# Nanobody mutants against a bacterial SCP2 domain-containing protein

Target, a bacterial SCP2 domain-containing protein: MKSEAAIQHYFNQYLPGFMGQPLIKNLLSLSATFWIEIVDQGCWSLTIEKGILTKVTQGVQAGAFGFRLDSETFLAVAQNTLSPQKSFFTGKTKISGNFYEALRTATALEEFFQRYPYPETTMEG

Starting nanobody, with both chains numbered sequentially: EVQLVESGGGLVQAGGFLRLSCELRGSTISSYDMAWFRQAPGKEREFVAGMNRGGTPSEFVKGRFTISRDNAKSTVYLQMSSLKPEDTAIYFCARIENVEGDGGFFVLAYWGRGTQVTVSS

Structure prediction before any mutation:
């Protein structure tokens, strides 16, 4: 599966399948609205309320913080082969808006990616 | 040449305190957001505390760690109190860069080699 198709499947099908259920059981009370931009693919906004994914929509949420990264980097994060924080340390993910809230959110989401790694096989870059 | 030099780590008993220092050599810190991260054995590196260039702090360790800066000395501090064995880690300082000008994206451009903090029970 090409990275482009995997990105579209992740945000349009896989991630929305978690709507209304806890992403991060019993560990953190994460509440945030943020966007993820995948270079040349699109941007999706997510809302999480106390660990529950309540909204996934296409587009940037005005006033929210966000992340920009390429498909390969995002798929590595989503498949739990690269931590969200390490993607930032190595310059593969850029942060827009409230930098510190973005880091808090990325740290909190590590458990989600670890628990629910994206199962699709990706093309090597 | 820009360099970040952490110091102040060591062995301390639970309930104790330490003050970590991070000196930015070759530049001032007044124009940069700065952050502390830590990496415990067998764990990924995680965010501990940050401070924007205007001096506003953000700290993750529930009231126990306080970040501060001294622009004249180009130094950022992490005051650690009520230390617990789970705080045992290598602590890294980092300078945060703005990639796309005002209001743009941020990346980590520089970090130090870290300073070891070991908290015994």
């Amino acid at each position: 599966m090409k990275s482009e198709a995997a990105i579209q499947h992740y945000f349009n099908q896989y991630l929305p399948g978690f709507m209304g259920q806890p992403l991060i059981k019993n560990l953190l009370s994460l509440s945030a609205t943020f966007w993820i931009e995948i270079v040349d693919q699109g941007c999706w906004s997510l809302t999480i309320e106390k660990g529950i994914l309540t909204k996934v929509t296409q587009g940037v949420q005005a006033g929210a913080f966000g992340f920009r990264l390429d498909s390969e980097t995002f798929l590595a994060v989503a498949q739990n082969t690269l931590s969200p924080q390490k993607s930032f340390f190595t310059g593969k993910t850029k942060i827009s808006g409230n930098f510190y809230e973005a880091l808090r959110t990325a740290t909190a989401l590590e458990e989600f990616f670890q628990r629910y790694p994206y199962p699709e096989t990706t093309m090597e870059g | 040449e820009v360099q970040l030099v952490e110091s102040g780590g060591g062995l301390v008993q639970a309930g104790g305190f330490l003050r970590l220092s991070c000196e930015l050599r070759g530049s001032t810190i007044s124009s940069y957001d700065m952050a502390w991260f830590r990496q415990a054995p067998g764990k990924e590196r995680e965010f501990v505390a940050g401070m924007n260039r205007g001096g506003t702090p953000s700290e993750f360790v529930k009231g126990r760690f306080t970040i501060s800066r001294d622009n004249a000395k180009s130094t950022v501090y992490l005051q650690m109190s009520s230390l617990k064995p789970e705080d045992t880690a290598i602590y890294f300082c980092a300078r945060i860069e703005n990639v796309e000008g005002d209001g743009g994206f941020f990346v980590l451009a520089y970090w130090g080699r870290g300073t070891q903090v070991t908290v015994s029970s």

All structures and binding effects here are model predictions, not experimental findings.

## CDR2 and the target's Y100

Relative to the starting design, G50M with M51A seems to leave predicted complex formation unaffected. In CDR2, M50 reaches the target's F99, where glycine only grazed Y100. However, the binder loses both the backbone hydrogen bond from position 51 to target Y100 and the contact of its S58 with that ring. The effects may cancel, and neither change is kept.

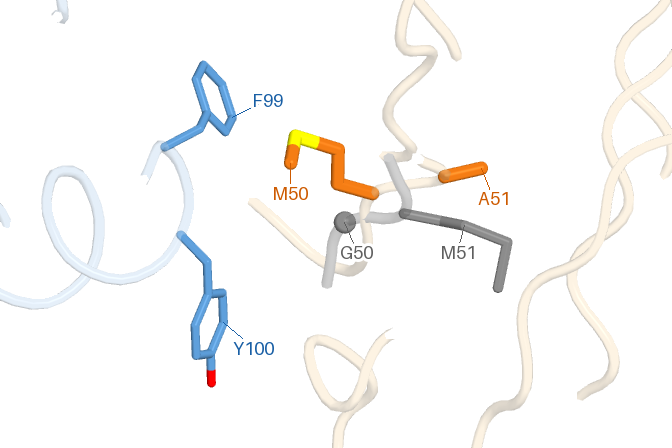
G50M and M51A near target F99 and Y100, with old side chains gray, new ones orange and target residues blue. Dashes in these pictures mark polar contacts in a single prediction; the text follows the consensus of the predictions, so the two can differ.

The mutant with S58Y and N98Q gives a predicted affinity gain and becomes the running best. Y58 in CDR2 lies against the target's Y100, as serine did, but offers a broad aromatic face. Position 98 in CDR3 makes no lasting contact before or after. The binder's D102 gains a salt bridge to target R68, while its F106 leaves target F99. The tyrosine is a plausible cause, though neither change is tested alone.

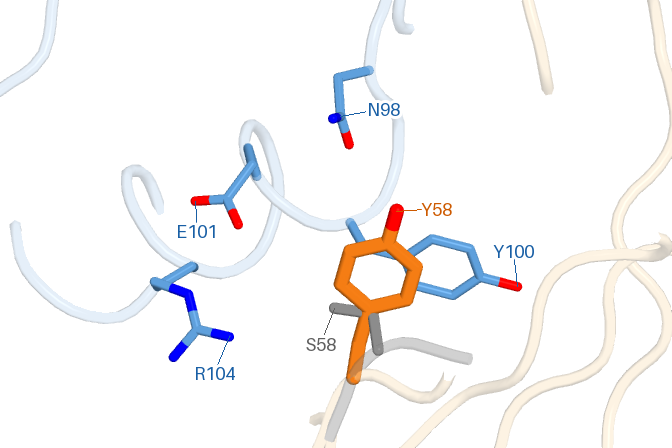
S58Y beside target N98, Y100, E101 and R104.

## CDR3 along the target's strands and helices

My read of the prediction for F105S with F106I is probably no real difference in affinity. The binder's F105 covered target W35, R68 and K94 through S96, whereas serine only makes a backbone hydrogen bond to S96. I106 merely brushes target R68 and I95. The binder repositions, and the backbone pairing with target I95 passes from position 106 to V107, perhaps offsetting the lost rings. The running best stays.

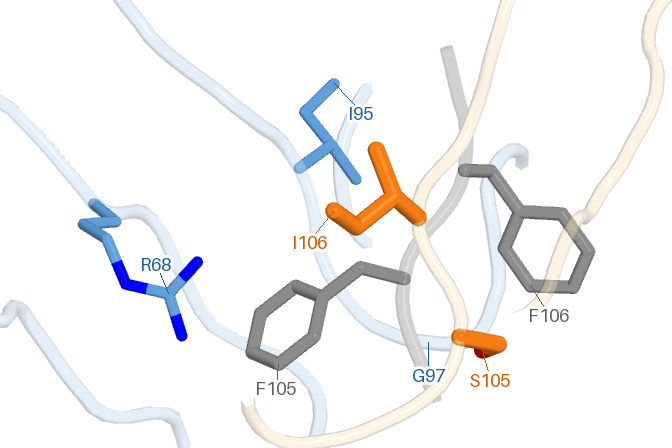
F105S and F106I near target R68, I95 and G97, with the old binder overlaid on the new pose.

Consider A109L, which is predicted to improve binding greatly. Alanine at this CDR3 position had no consistent contact, but leucine reaches the target's helical F88 and F99. As the binder resettles, its framework F37 also meets F99 and its Q98 hydrogen-bonds to the backbone of target G97, though some contacts go, including its R45 with target F89. A larger aliphatic side chain probably fills space beside the aromatic rings. This mutant becomes the running best.

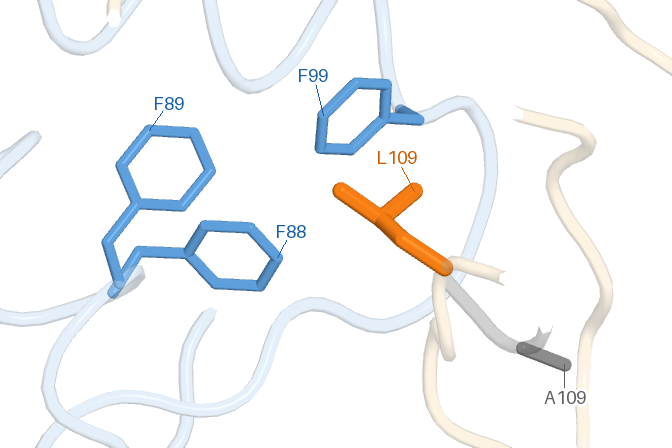
A109L among target F88, F89 and F99, with the old binder overlaid on the new pose.

Calculations indicate that Q98R with F106W disfavors complex formation. The binder's R98 drops glutamine's hydrogen bond to target G97 and finds no replacement. In the running best, F106 rests on target R68, K94 and S96, while W106 keeps only K94. The binder's D102 also loses its links to R68 and K94. Either change could be responsible, and both are discarded.

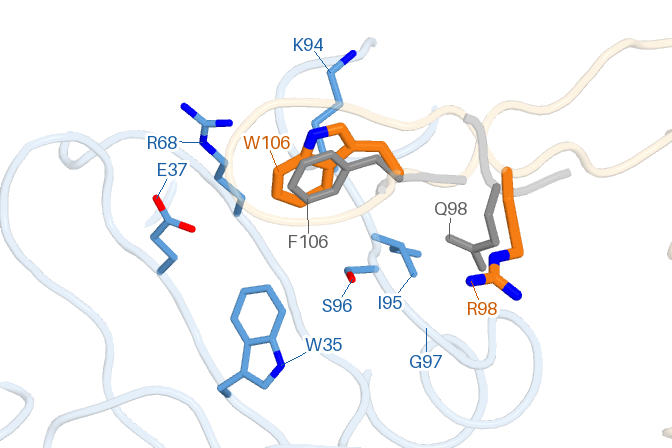
F106W and Q98R with target W35, R68 and K94 through G97.

## CDR2 and CDR3 on either side of the site

In terms of predicted binding, Y58L with F106Y makes the binder far inferior to the running best. The changes remove the ring that meets target Y100 and add a hydroxyl to the ring beside target R68, K94 and S96. The complex cannot be placed reliably, so no new contacts explain the result.

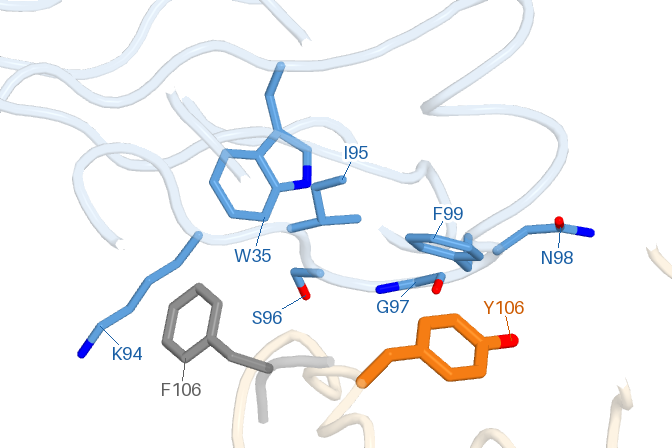
F106Y overlaid on the earlier design's pose, near target W35 and K94 through F99.

Relative to the running best, N52S seems to disfavor complex formation in the model. Serine in CDR2 sits against target Y100, which asparagine hardly reached. But the binder shifts, and despite new hydrogen bonds elsewhere, its F37, E44 and Q98 lose target F99, K86 and G97, respectively. The closer local contact apparently does not repay those losses, so N52 stays.

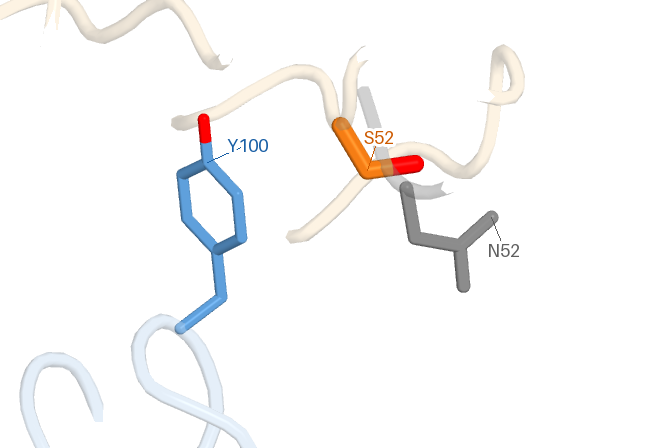
N52S beside target Y100.

The mutant with Q98E and F106G gives a large predicted affinity loss. The binder's E98 trades the bond to target G97 for one to the backbone of F99, and touches target N98. G106 pairs with the backbone of target I95 but has no side chain to cover R68, K94 and S96. Lost packing and a more flexible loop may both contribute.

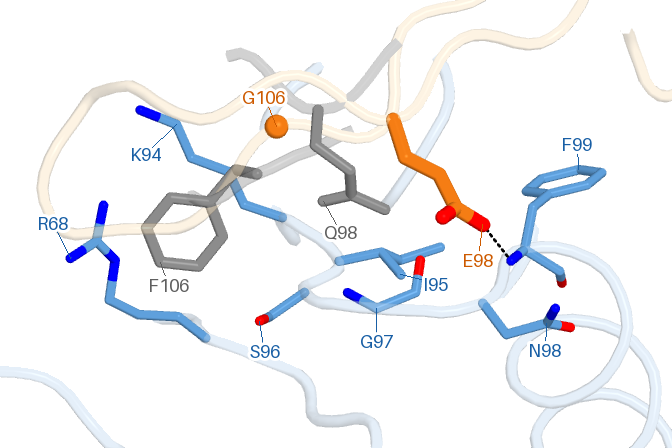
Q98E and F106G with target R68 and K94 through F99.

My read of the prediction for N52I with F106Y is probably a large loss in affinity. The binder's I52 gains contact with target Y100, while Y106 moves from target R68, K94 and S96 to I95 and F99. In the altered pose, binder F37 leaves F99 and Q98 releases target G97. Both mutants containing Y106 fare badly, although each carries a second change.

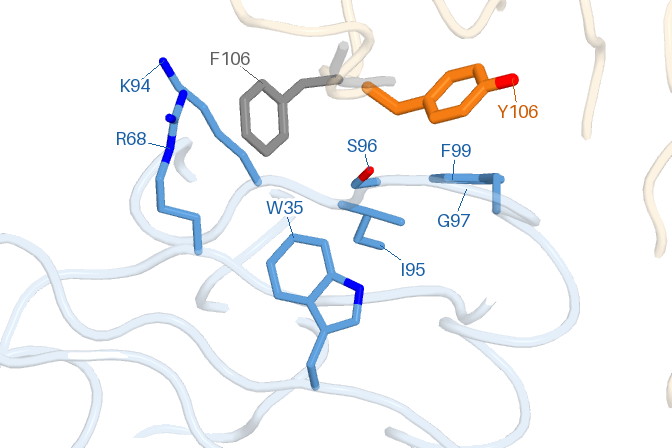
F106Y with target W35, R68, K94 through G97, and F99.

## The CDR3 loop and the strand around target I95

Consider G103W with V107I, which tends to worsen predicted binding. The binder's W103 lies on target R68 and K94, where glycine only skimmed R68. I107 preserves valine's backbone pairing with target I95 and its contacts with I95 and F99. Yet binder F37, Q98 and D102 lose interactions with target F99, G97 and R68, respectively, so the extra bulk may disturb how the loop sits.

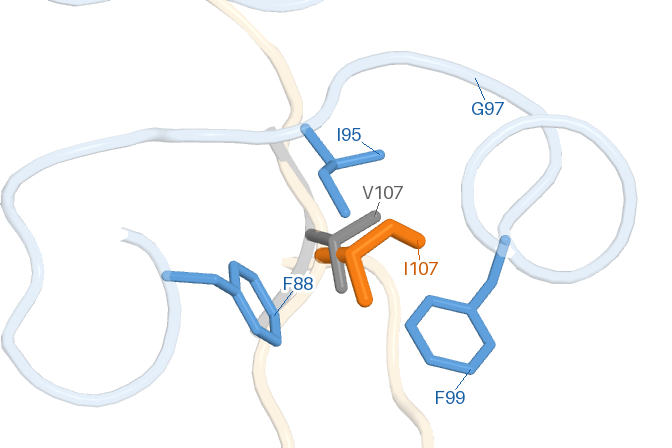
V107I with target F88, I95, G97 and F99.

Calculations indicate that G101P with F106K strongly disfavors complex formation. Proline constrains the CDR3 backbone where glycine lightly touched target R68, and lysine puts a positive charge where phenylalanine met target R68 and K94. Strain and repulsion are plausible, but no dependable pose emerges to support either.

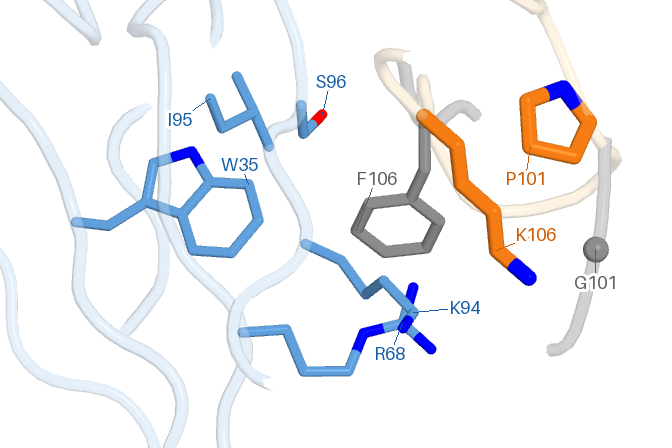
F106K and G101P near target W35, R68, K94, I95 and S96.

In terms of predicted binding, V107Q makes the binder inferior to the running best. Valine paired its backbone with target I95 and nestled against I95 and F99. Glutamine loses all of this and only grazes target F88 and K94. This single change suggests that the position needs a nonpolar side chain, perhaps helped by β-branching, which suits strand pairing.

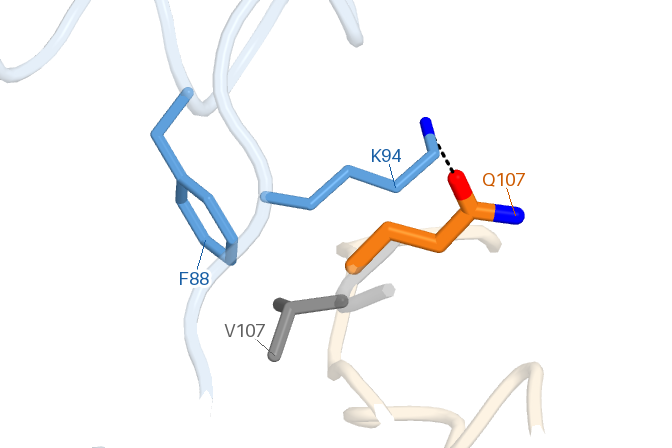
V107Q near target F88 and K94, with the old binder overlaid on the new pose.

Relative to the running best, F105H seems to leave predicted complex formation unaffected. Both residues hydrogen-bond through their backbone to target S96, so the side chain appears to matter little in this pose. The change is not kept.

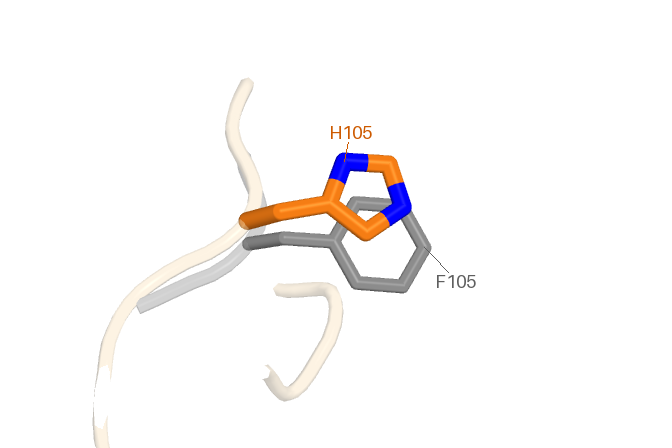
F105H, with no target residue close enough to be drawn.

The I96Y mutant gives a large predicted affinity loss. Isoleucine in CDR3 touched both F99 and Y100 of the target, while tyrosine keeps only F99. The binder's Q98, D102 and F106 also lose interactions with target G97, K94 and R68, respectively. A long, rigid ring probably fits poorly here and unsettles the loop.

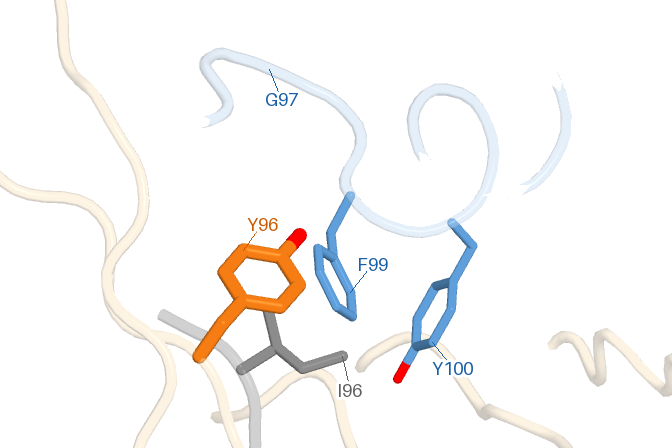
I96Y with target G97, F99 and Y100.

My read of the prediction for F105A with F106W is probably a gain in affinity. The binder's A105 retains the backbone bond to target S96. W106 keeps phenylalanine's contacts with target R68, K94 and S96 and adds W35 and I95, as suits a broad indole ring. Tryptophan reached only K94 in the mutant with R98 and F105, so its benefit may depend on a small neighbor, on keeping Q98, or on both. This pair enters the running best.

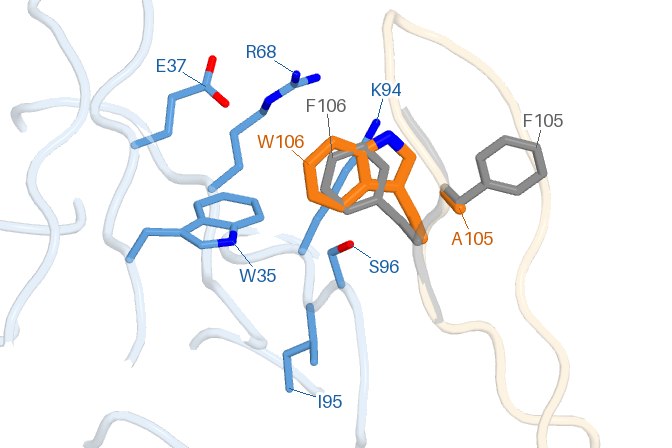
F106W and F105A with target W35, E37, R68, K94, I95 and S96.

## Around target Y100 and back to the CDR3 tip

Consider G50S with Q98I, which is predicted to worsen binding greatly. The binder's S50 presses closer to target Y100 than glycine did, and I98 exchanges the hydrogen bond to target G97 for contact with F99. The binder moves, and its M34 and M51 lose their backbone bonds to Y100. Crowding at that tyrosine and the missing glutamine could each contribute.

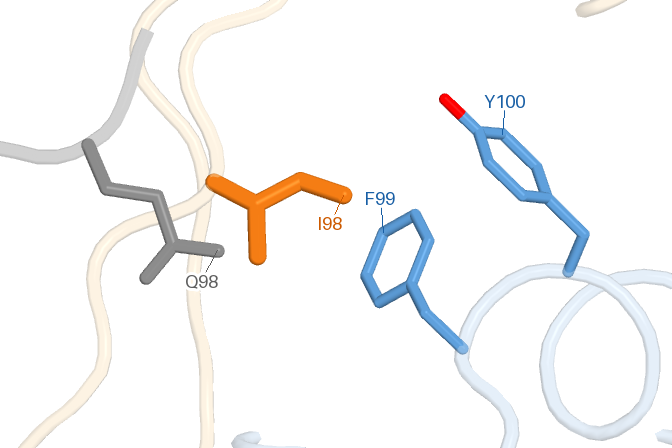
Q98I near target F99 and Y100, with the old binder overlaid on the new pose.

Calculations indicate that G103S with A105V disfavors complex formation. The binder's S103 loses glycine's faint touch on target R68, V105 keeps the backbone bond to target S96, and framework F60 leaves target L103. These small differences do not clearly explain the result, and neither change is kept.

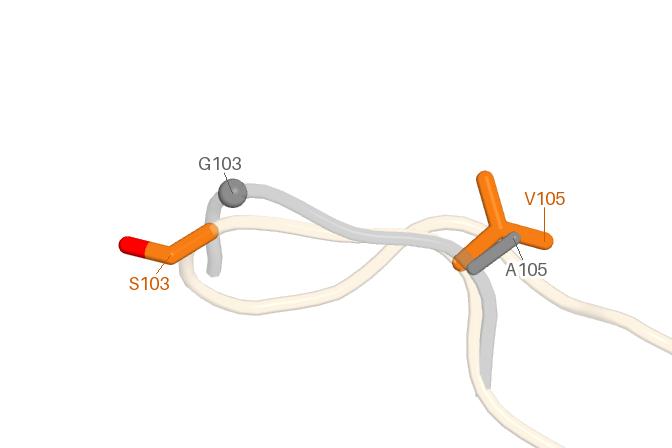
A105V and G103S, with no target residue close enough to be drawn.

## What the target wants from a binder

The overall best design carries S58Y, N98Q, F105A, F106W and A109L. It has a confidently modelled interface and is predicted to bind far better than the start.

Final sequence: EVQLVESGGGLVQAGGFLRLSCELRGSTISSYDMAWFRQAPGKEREFVAGMNRGGTPYEFVKGRFTISRDNAKSTVYLQMSSLKPEDTAIYFCARIEQVEGDGGAWVLLYWGRGTQVTVSS

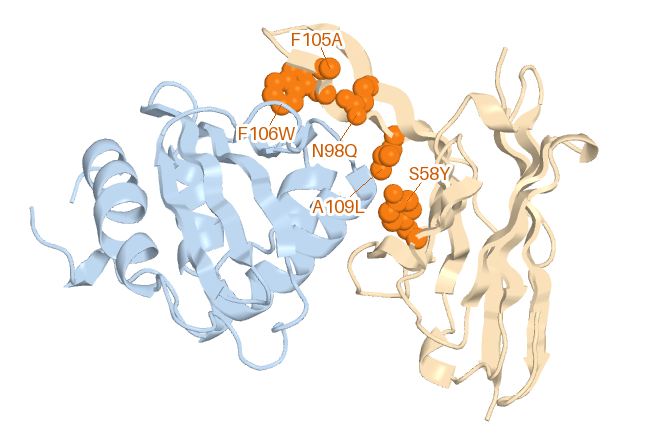
The final complex, with the target pale blue, the binder pale orange and side chains that differ from the start as orange spheres.

The predictions favor hydrophobic cover for the target's helical F88, F89, F99, Y100 and L103. The clearest gain comes from leucine at binder position 109, supported by I96 and the framework aromatics F37, F47, F60 and W111. Target Y100 is met by the binder's Y58 ring and by backbone bonds from M34 and M51.

Along the target's strands, the predictions favor nonpolar V107 pairing with I95, and a broad W106 beside a small A105, whose backbone bonds to target S96. Binder Q98 holds the target's G97 backbone, and every mutant replacing that glutamine fares worse, though always with a second change.

The changes to avoid on single-mutant evidence are I96Y, V107Q and N52S. Paired changes also caution against tyrosine, glycine or lysine at binder position 106, and against replacing the CDR3 glycines at 101 and 103. A new local contact is often not favored when established ones are lost with it.